The binder covers a stretch of β-sheet on the target, together with neighbouring loops and part of a helix. The target is a nuclear transport factor 2 family protein from Alphaproteobacteria, and the binder is a nanobody of 124 residues. All structures and binding outcomes described here are computed predictions, not measurements.

Target sequence: MKLAALALAALLALPGAVQAQQLLESYTAYLSAHDHYNSRGVRLTAYWQVIRQDRANFHRFGTGDPQDEWDRFFGSMQNRAVMEQMILNGTVEPGVASYIVNNEVMVQVDVYGYGNQISYVNVTAY

Starting binder sequence: QVQLVESGGGLVQAGGSLRLSCAASRRGGSIASMAWFRQAPGKEREFVAKIIILLGITTYGDSVKGRFTISRDNAEYLVYLQMDSLKPEDTAVYYCAARVFRERLPPGESYKYWGQGTQVTVSS

Predicted starting complex, target first:
């Protein structure tokens, strides 16, 4: 009985493999006053918009802050839209989200995925 | 690089209070956040509380909300966990953890540096 149960358990042992996620990129950015407005001067009211605007200012408009680090993904407008949605759907705590919208703050953005495919991002405030 | 030393653990009766301390070996300019975790025998490590050092923003695990308070000492590299209304279920080894500025962590990890732990025992 015990030997038959062990053999049966061994035959059922393997779930399908999950593709391993990796840290693809990590950058720090200073979310300054101008990152809180879009290019038309409209005040941004959501933390994911502020974080996206910082990358647009850095990569597209050449108006990034001196503290802003380069990253390999968010020169692409499509990738900035993906990042915004991932941040919108992410797990940033409400107190941190409110702080980002209302203050200048340093953040670290960590990009996880496989190869060049972004799976999710984490935002950490300092 | 960062060493963390917990203190303040001990034996306390249910309903009582304890304050844990975590001293970091490094000055606060490099430490971004500190956290408390706990682990009871035979159980998974459980998140208790965290604080973003510079901003003072705190987060708590559901099982301790309203009973525990994490705080920091601005003049020293110390973080405290005030534990009130203690229950036997709070019995565990409590660990301090830290993340430094610009820490690059693998997926699923939030803290690189861990203390050795301090025992908290809550008796009936």
């Amino acid at each position: 009985m015990k030997l038959a149960a062990l053999a049966l358990a061994a035959l059922l042992a393997l779930p399908g493999a999950v593709q391993a996620q990796q840290l693809l990129e990590s950058y720090t950015a200073y979310l300054s006053a101008h990152d809180h407005y879009n290019s038309r001067g409209v005040r941004l009211t959501a933390y994911w918009q502020v974080i996206r605007q910082d990358r647009a200012n850095f990569h597209r408009f050449g108006t990034g802050d001196p503290q802003d680090e380069w990253d390999r993904f968010f020169g692409s407008m499509q990738n900035r839209a993906v990042m915004e949605q991932m941040i919108l759907n992410g797990t940033v705590e409400p107190g941190v989200a409110s702080y980002i919208v209302n203050n200048e703050v340093m953040v670290q953005v960590d990009v996880y995925g496989y190869g060049n495919q972004i799976s999710y991002v984490n935002v950490t405030a300092y | 690089q960062v060493q963390l030393v917990e203190s303040g653990g001990g034996l306390v009766q249910a309903g009582g209070s304890l304050r844990l301390s975590c001293a970091a070996s490094r000055r606060g300019g490099s430490i971004a956040s500190m956290a408390w975790f706990r682990q009871a025998p035979g159980k998974e490590r459980e998140f208790v509380a965290k604080i973003i050092i510079l901003l003072g923003i705190t987060t708590y695990g559901d099982s301790v909300k309203g009973r525990f308070t994490i705080s920091r000492d601005n003049a020293e590299y110390l973080v405290y966990l005030q534990m009130d209304s203690l229950k036997p279920e709070d019995t565990a080894v409590y660990y301090c953890a830290a993340r430094v500025f610009r820490e690059r962590l693998p997926p699923g990890e939030s803290y690189k540096y861990w203390g050795q732990g301090t025992q908290v025992t809550v008796s009936s």

Residues are numbered sequentially along each chain, not by an antibody scheme. At the start, the binder's CDR2 loop lies against the target's loop and helix from Glu93 to Tyr99, while CDR1 touches the target's last residue, Tyr126. CDR3 runs along the target strand bearing Gln108 and Tyr112, where binder Arg99 forms a salt bridge with target Asp110.

Every substitution is in the binder. Each candidate is built on, and compared with, the reference: the best design so far, initially the starting sequence.

## Candidate 1

Predicted effect on affinity, R102S+E103S+R104S: strongly detrimental. In the reference, CDR3 Arg102 forms a salt bridge with target Glu69 and a hydrogen bond to target Thr28. Binder Glu103 makes a backbone hydrogen bond to target Gln108, and binder Arg104 lies against target Leu23 and Ser26. The candidate has no reliable placement. Serine probably cannot match the arginines' reach, though the individual effects are not separable.

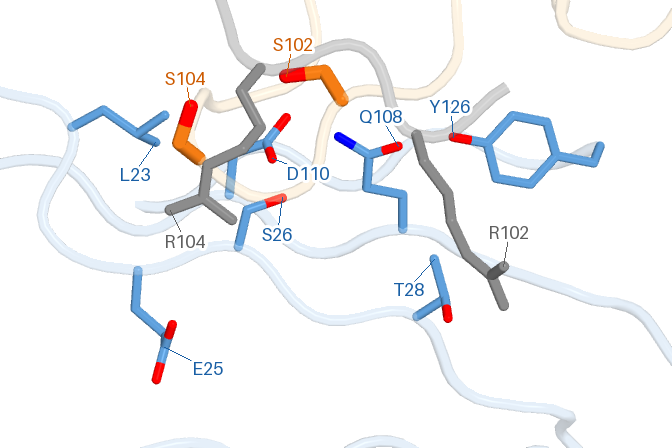
R102S and R104S, overlaid on the reference pose, with old side chains gray, new ones orange, and target residues including Leu23, Ser26 and Thr28 blue. Dashes in these pictures mark polar contacts in a single prediction; the text counts only contacts that most of the models share.

## Candidate 2

P106R+G108M is predicted to render the binder far less potent at binding than the reference. These CDR3 residues originally only graze target Tyr112 and Tyr120, respectively, so lost contacts hardly explain why no convincing complex emerges. Proline restricts a backbone and glycine permits unusual turns, so either may help shape the loop.

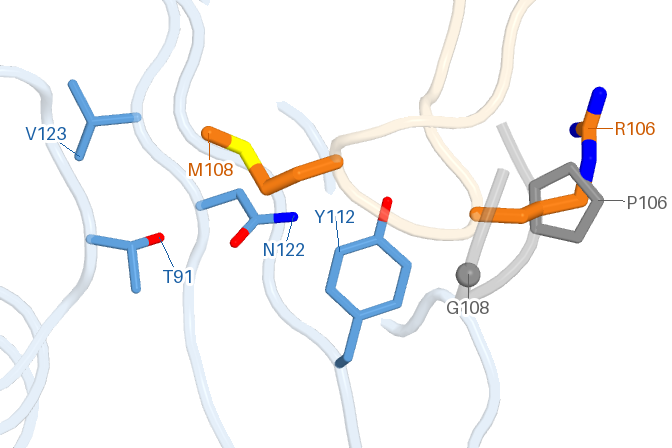
P106R and G108M, overlaid on the reference pose, with target Thr91, Tyr112 and Asn122.

## Candidate 3

Grafting K50Y+L55F onto the reference loosens its modelled grip. In CDR2, Tyr50 gives up the lysine's salt bridge with target Glu93 and rests on target Pro94, Gly95 and Val96. Binder Leu55 touches target Tyr99, Ala125 and Tyr126, whereas phenylalanine keeps only the last. Losing the charge pair plausibly matters, but the whole binder also docks differently.

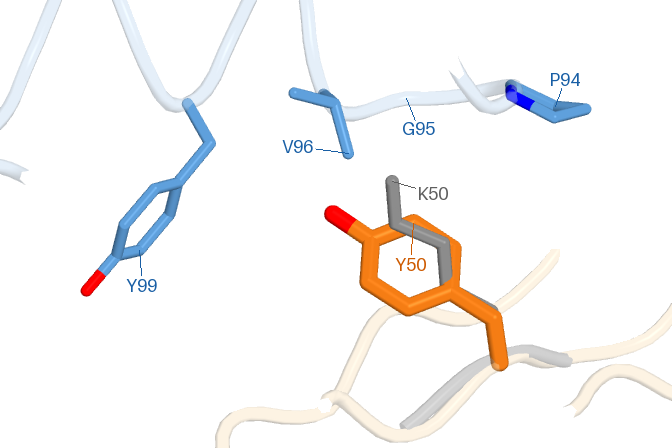
K50Y with target Pro94, Gly95, Val96 and Tyr99, the reference overlaid on the candidate's pose.

## Candidate 4

Expected effect on affinity, A32G+I57T: strongly detrimental. In the reference, CDR1 Ala32 touches target Tyr126, and CDR2 Ile57 covers target Gly95, Val96 and Tyr99. The candidate cannot be placed with confidence. Both substitutions remove nonpolar surface, which may leave these patches poorly covered if nothing else fills in.

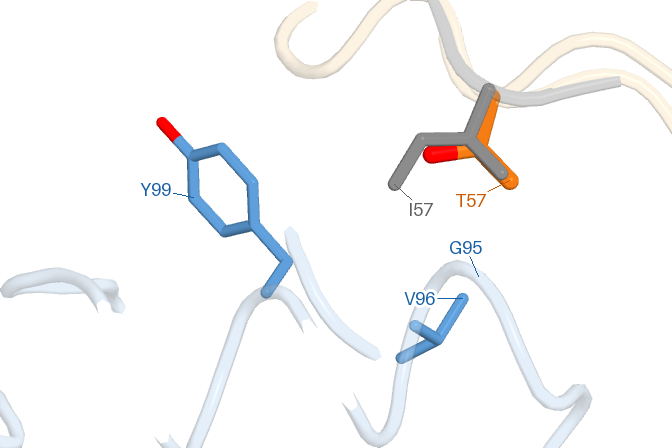
I57T, overlaid on the reference pose, with target Gly95, Val96 and Tyr99.

## Candidate 5

I57M+R102A is expected to make binding far weaker than in the reference, and no dependable pose appears. Methionine puts a more flexible chain where CDR2 meets target Val96 and Tyr99. In CDR3, alanine cannot reproduce the arginine's side-chain bonds to target Glu69 and Thr28. Either change could be responsible.

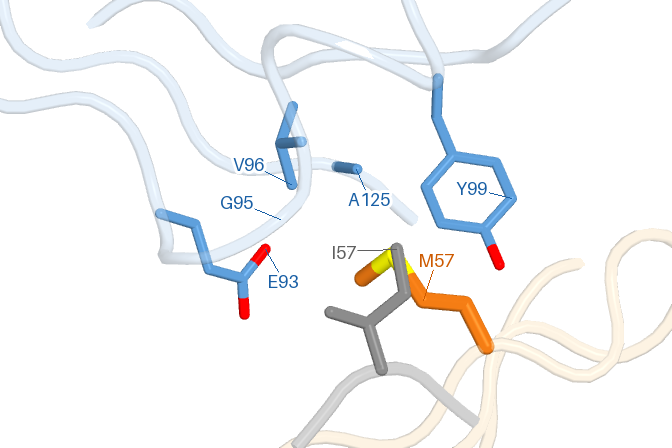
I57M with target Glu93, Gly95, Val96 and Tyr99.

## Candidate 6

Adding I52V+I57L+G108M to the reference greatly loosens its predicted grip, leaving the docking uncertain. Of the binder residues replaced, only Ile57 packs closely, against target Gly95, Val96 and Tyr99. Binder Ile52 skims target Val96, Ala125 and Tyr126, and binder Gly108 skims target Tyr120. The CDR2 changes are conservative, but they accompany the loss of a loop glycine and cannot be judged separately.

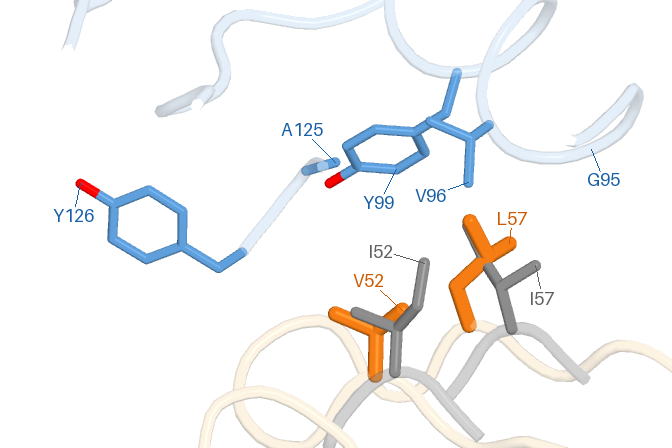
I52V and I57L with target Val96, Tyr99, Ala125 and Tyr126.

## Candidate 7

Computed effect on affinity, I52E+E103Y: strongly detrimental. No credible complex results. Glutamate brings a charge to where binder Ile52 brushes the largely nonpolar target residues Val96, Ala125 and Tyr126, and shedding its water there may be costly. Binder Glu103 holds target Gln108 through a backbone bond, which tyrosine could in principle keep.

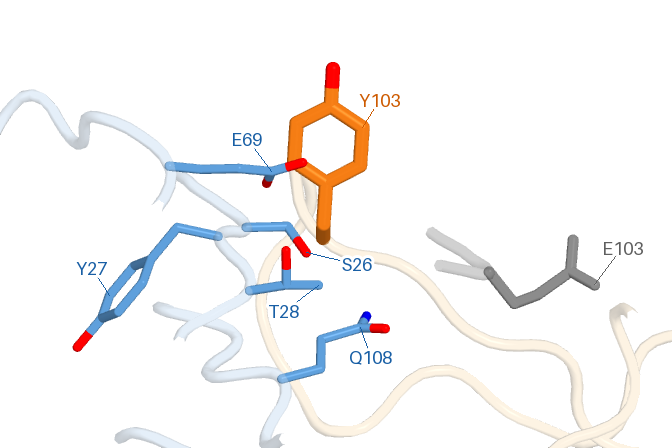
E103Y, overlaid on the reference pose, with target Ser26, Thr28 and Gln108.

## Candidate 8

T59N+L105Q+P106L is predicted to leave the binder far less potent than the reference, with no settled position on the target. Originally, CDR2 Thr59 rests against target Glu93. In CDR3, Leu105 makes a backbone hydrogen bond to target Tyr112, which binder Pro106 lightly touches. Replacing this proline again accompanies a large loss, suggesting a structural role without proving one.

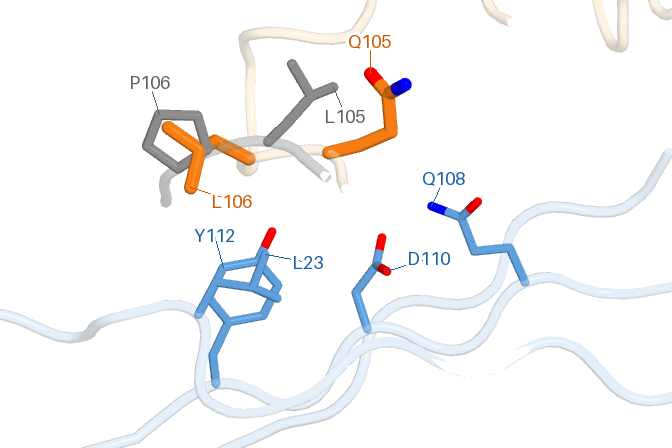
L105Q and P106L with target Leu23, Asp110 and Tyr112.

## Candidate 9

Grafting I57F+F101V+R102D onto the reference sharply loosens its computed grip, and the pose is unresolved. Phenylalanine adds bulk where binder Ile57 meets the target helix, while valine removes the binder Phe101 ring from beside target Tyr126. Aspartate reverses the charge facing target Glu69. Repulsion there is a reasonable suspect, though it is not tested alone.

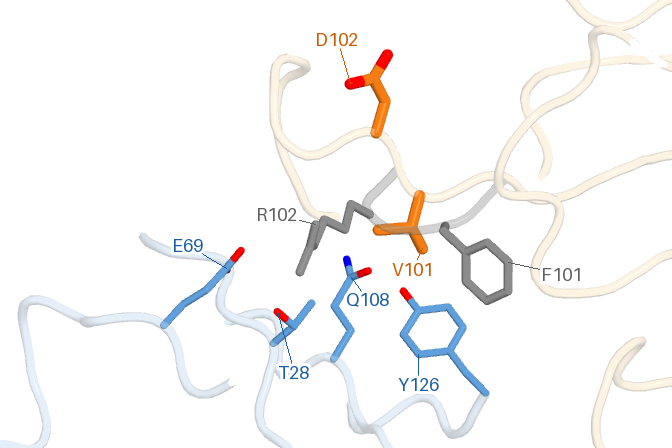
F101V and R102D, overlaid on the reference pose, with target Thr28, Glu69 and Tyr126.

## Candidate 10

Predicted effect on affinity, L55N+F101V+L105P: strongly detrimental. The candidate finds no reliable pose. Asparagine is polar where binder Leu55 meets target Tyr99, Ala125 and Tyr126, and valine shrinks another neighbour of target Tyr126. Proline lacks an amide hydrogen and constrains the chain, so it may disrupt the backbone pairing with target Tyr112.

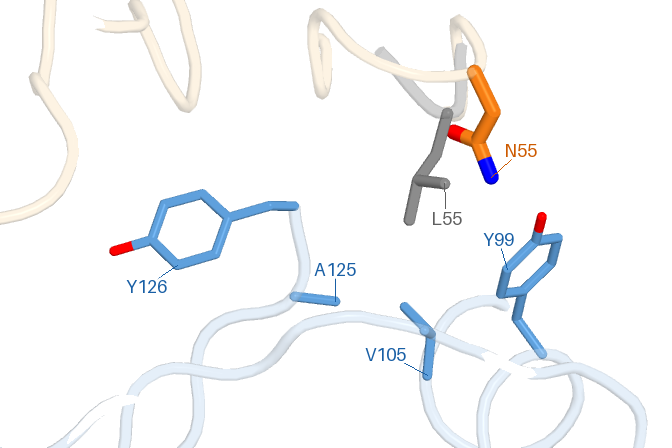
L55N, overlaid on the reference pose, with target Tyr99, Ala125 and Tyr126.

## Candidate 11

L55I+I57T is predicted to render the binder more potent, and this candidate becomes the reference. Binder Ile55 takes over target Gly95, Val96 and Tyr99 from position 57, whose threonine only grazes target Pro94. Binder Leu54 now lies against target Tyr99 and Ala125, and binder Ile52 against target Glu93, although binder Arg104 loses its hydrogen bond to the backbone of target Ser26.

I57T also appears in candidate 4, with the opposite outcome. It may be acceptable here because a neighbour covers the helix patch, a reminder that a substitution's effect can depend on its company.

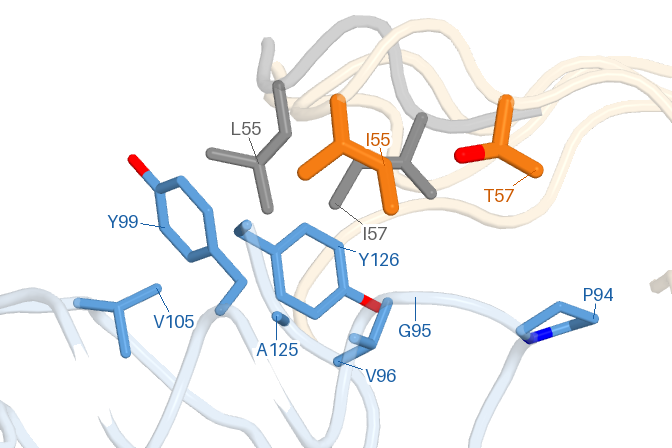
L55I and I57T with target Pro94, Gly95, Val96 and Tyr99.

## Candidate 12

Introducing I52F+F101L into the reference greatly loosens its modelled grip, and no trustworthy placement remains. In the reference, binder Ile52 sits against target Glu93, and binder Phe101 against target Thr28, Met106 and Tyr126. A ring may be too large at position 52, or leucine may have an unsuitable shape at 101.

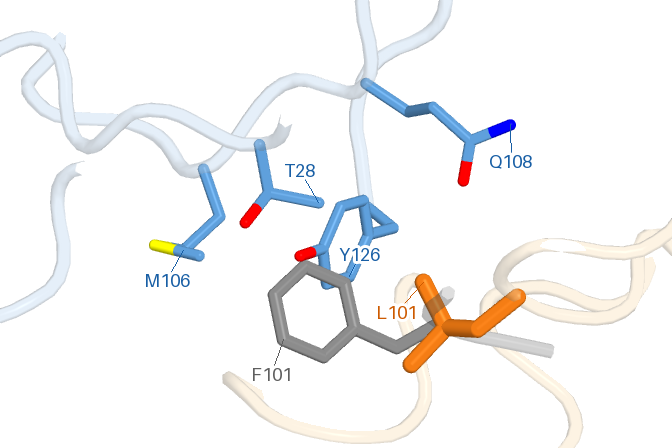
F101L with target Thr28, Met106, Gln108 and Tyr126.

## Candidate 13

Expected effect on affinity, R102P: strongly detrimental. Here the loss belongs to a single substitution. Binder Arg102 packs against target Thr28, pairs with target Glu69 and makes a backbone hydrogen bond to target Gln108. Proline merely brushes target Thr28 and Gln108, and binder Val100 loses its backbone bond to target Tyr126.

New packing, of binder Thr57 on target Pro94 and binder Phe101 on target Gln108, does not compensate. Both charge and backbone geometry probably matter.

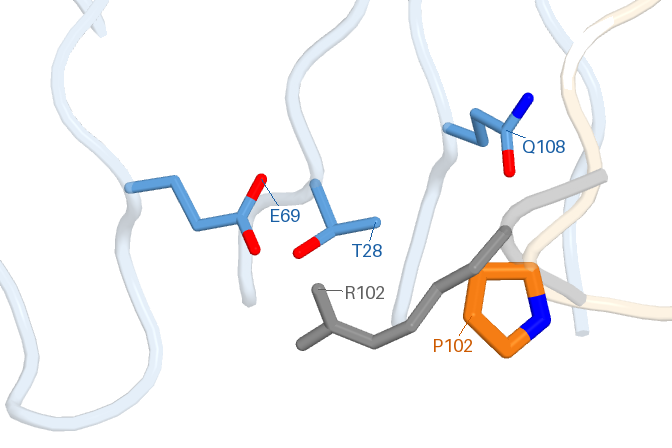
R102P with target Thr28, Glu69 and Gln108.

## Candidate 14

L105Y is expected to make the binder more potent, and it joins the reference. Tyrosine keeps the leucine's backbone hydrogen bond to target Tyr112. Elsewhere, binder Thr57 gains packing with target Pro94, and binder Phe101 with target Gln108. Those same gains appear in candidate 13, and the new ring has no evident partner, so the contacts do not fully explain the benefit.

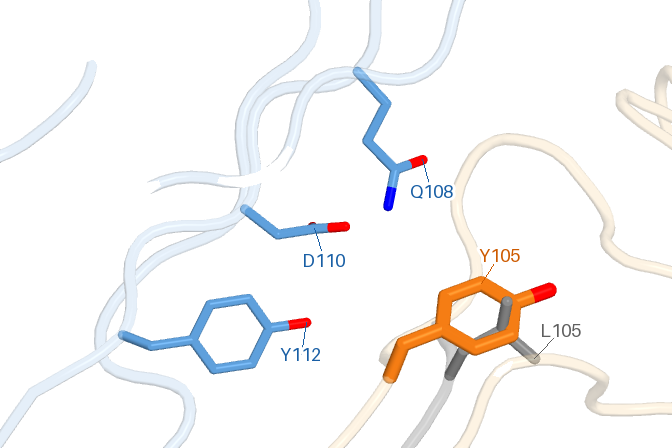
L105Y with target Gln108, Asp110 and Tyr112.

## Candidate 15

Grafting S110D onto the reference leaves its predicted grip about the same, and the substitution is not kept. Neither serine nor aspartate at this CDR3 position makes a lasting contact with the target, which probably explains why the added charge matters little.

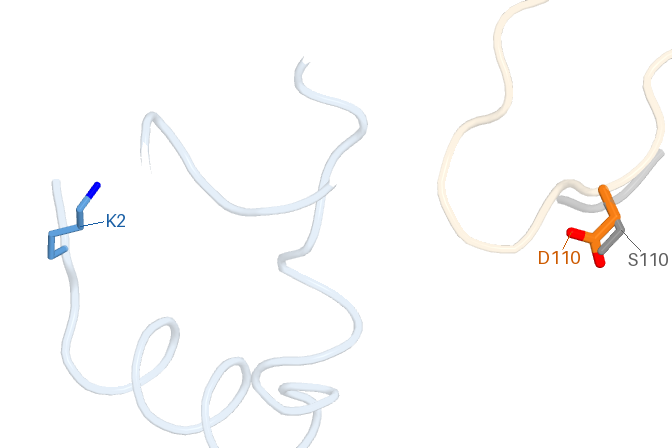
S110D with target Lys2.

## Candidate 16

Computed effect on affinity, Y105I+G108D: strongly detrimental. The docking becomes uncertain. Isoleucine branches close to the backbone that bonds to target Tyr112, and aspartate replaces a glycine that only skims target Leu3 and Ala5. Every candidate replacing binder Gly108 fares much worse, perhaps through altered loop shape, but each carries other substitutions too.

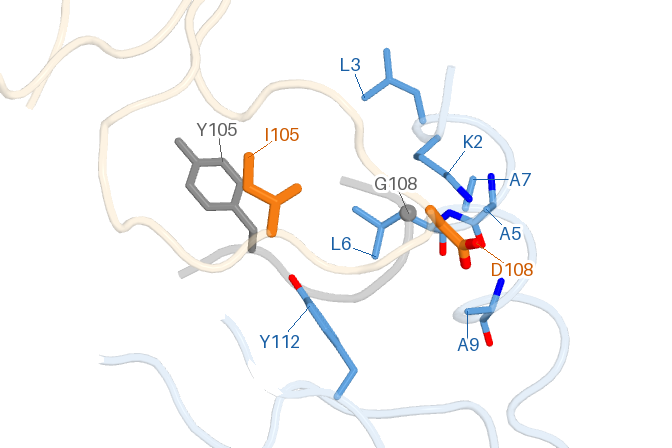
Y105I and G108D, overlaid on the reference pose, with target Leu3, Ala5 and Tyr112.

## Candidate 17

A32L+E103L is predicted to make binding far weaker than in the reference, and no convincing pose is found. Leucine may crowd target Tyr126 where binder Ala32 fits. Binder Glu103 makes a backbone bond to target Gln108, so its contacts offer no clear reason for a side-chain preference.

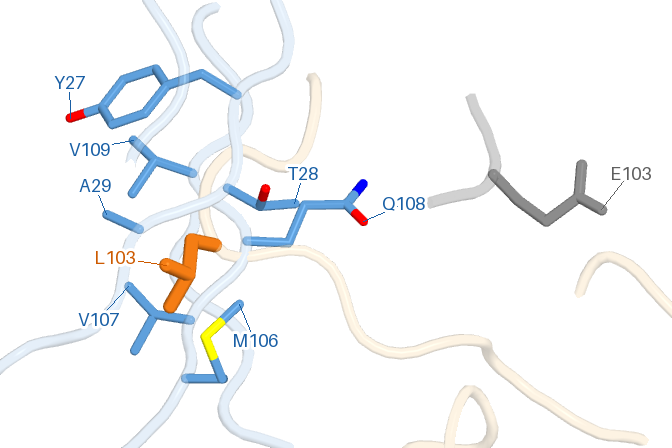
E103L, overlaid on the reference pose, with target Thr28, Met106 and Gln108.

## Candidate 18

Adding S33R+I52V+F101V to the reference improves its modelled grip, and all three are kept. In CDR1, Ser33 has no lasting target contact, whereas arginine lies against target Glu93, forms a salt bridge with it and hydrogen-bonds to the backbone of target Ala125. Binder Val52 still touches target Glu93.

Binder Val101 keeps packing against target Tyr126 but gives up the backbone bond to it, along with contacts to target Thr28, Met106 and Gln108. Binder Thr57 gains a hydrogen bond to the backbone of target Pro94, while binder Ala32 leaves target Tyr126. The arginine is an appealing explanation, but no candidate isolates it.

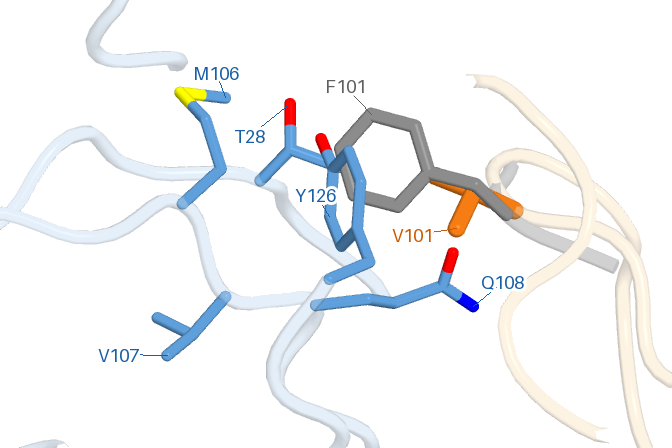
F101V with target Thr28, Met106, Gln108 and Tyr126.

## What the predictions favor

Candidate 18 is the best design overall, carrying S33R+I52V+L55I+I57T+F101V+L105Y. It is predicted to bind far better than the starting design, and its interface is modelled with confidence.

Final binder sequence: QVQLVESGGGLVQAGGSLRLSCAASRRGGSIARMAWFRQAPGKEREFVAKIVILIGTTTYGDSVKGRFTISRDNAEYLVYLQMDSLKPEDTAVYYCAARVVRERYPPGESYKYWGQGTQVTVSS

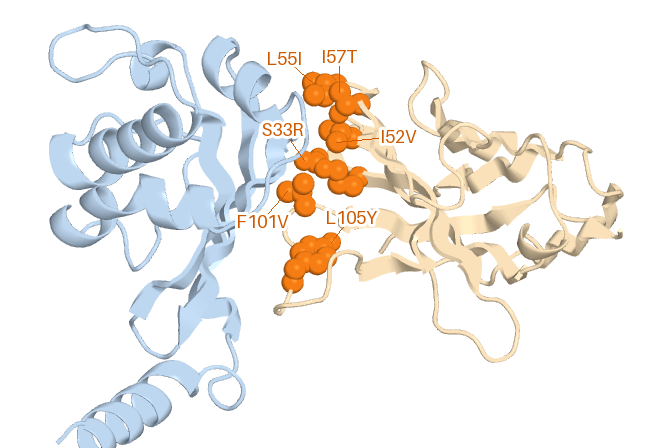
The whole final complex, with the target pale blue, the binder pale orange, and side chains that differ from the start as orange spheres.

The predictions favor positive side chains facing the target's acidic residues: binder Arg33 and Lys50 at target Glu93, binder Arg99 at target Asp110, and binder Arg102 at target Glu69. They also favor moderately sized nonpolar side chains nearby. Binder Leu54 and Ile55 together cover target Gly95, Val96, Tyr99, Ala125 and Tyr126. In that setting, valine suffices at binder positions 52 and 101, and threonine at 57 can bond to the target backbone.

Along the sheet, the favored CDR3 keeps backbone hydrogen bonds from positions 102, 103 and 105 to target Gln108 and Tyr112, with tyrosine preferred to leucine at 105. Binder Arg104 and Pro107 add packing around target Gln21 to Leu23.

The clearest thing to avoid is proline at binder position 102, and every other replacement of that arginine also accompanies much weaker predicted binding. On the less direct evidence of combined substitutions, the predictions also disfavor replacing binder Ala32, Lys50, Glu103, Pro106 or Gly108, and putting an acidic or aromatic side chain at binder position 52.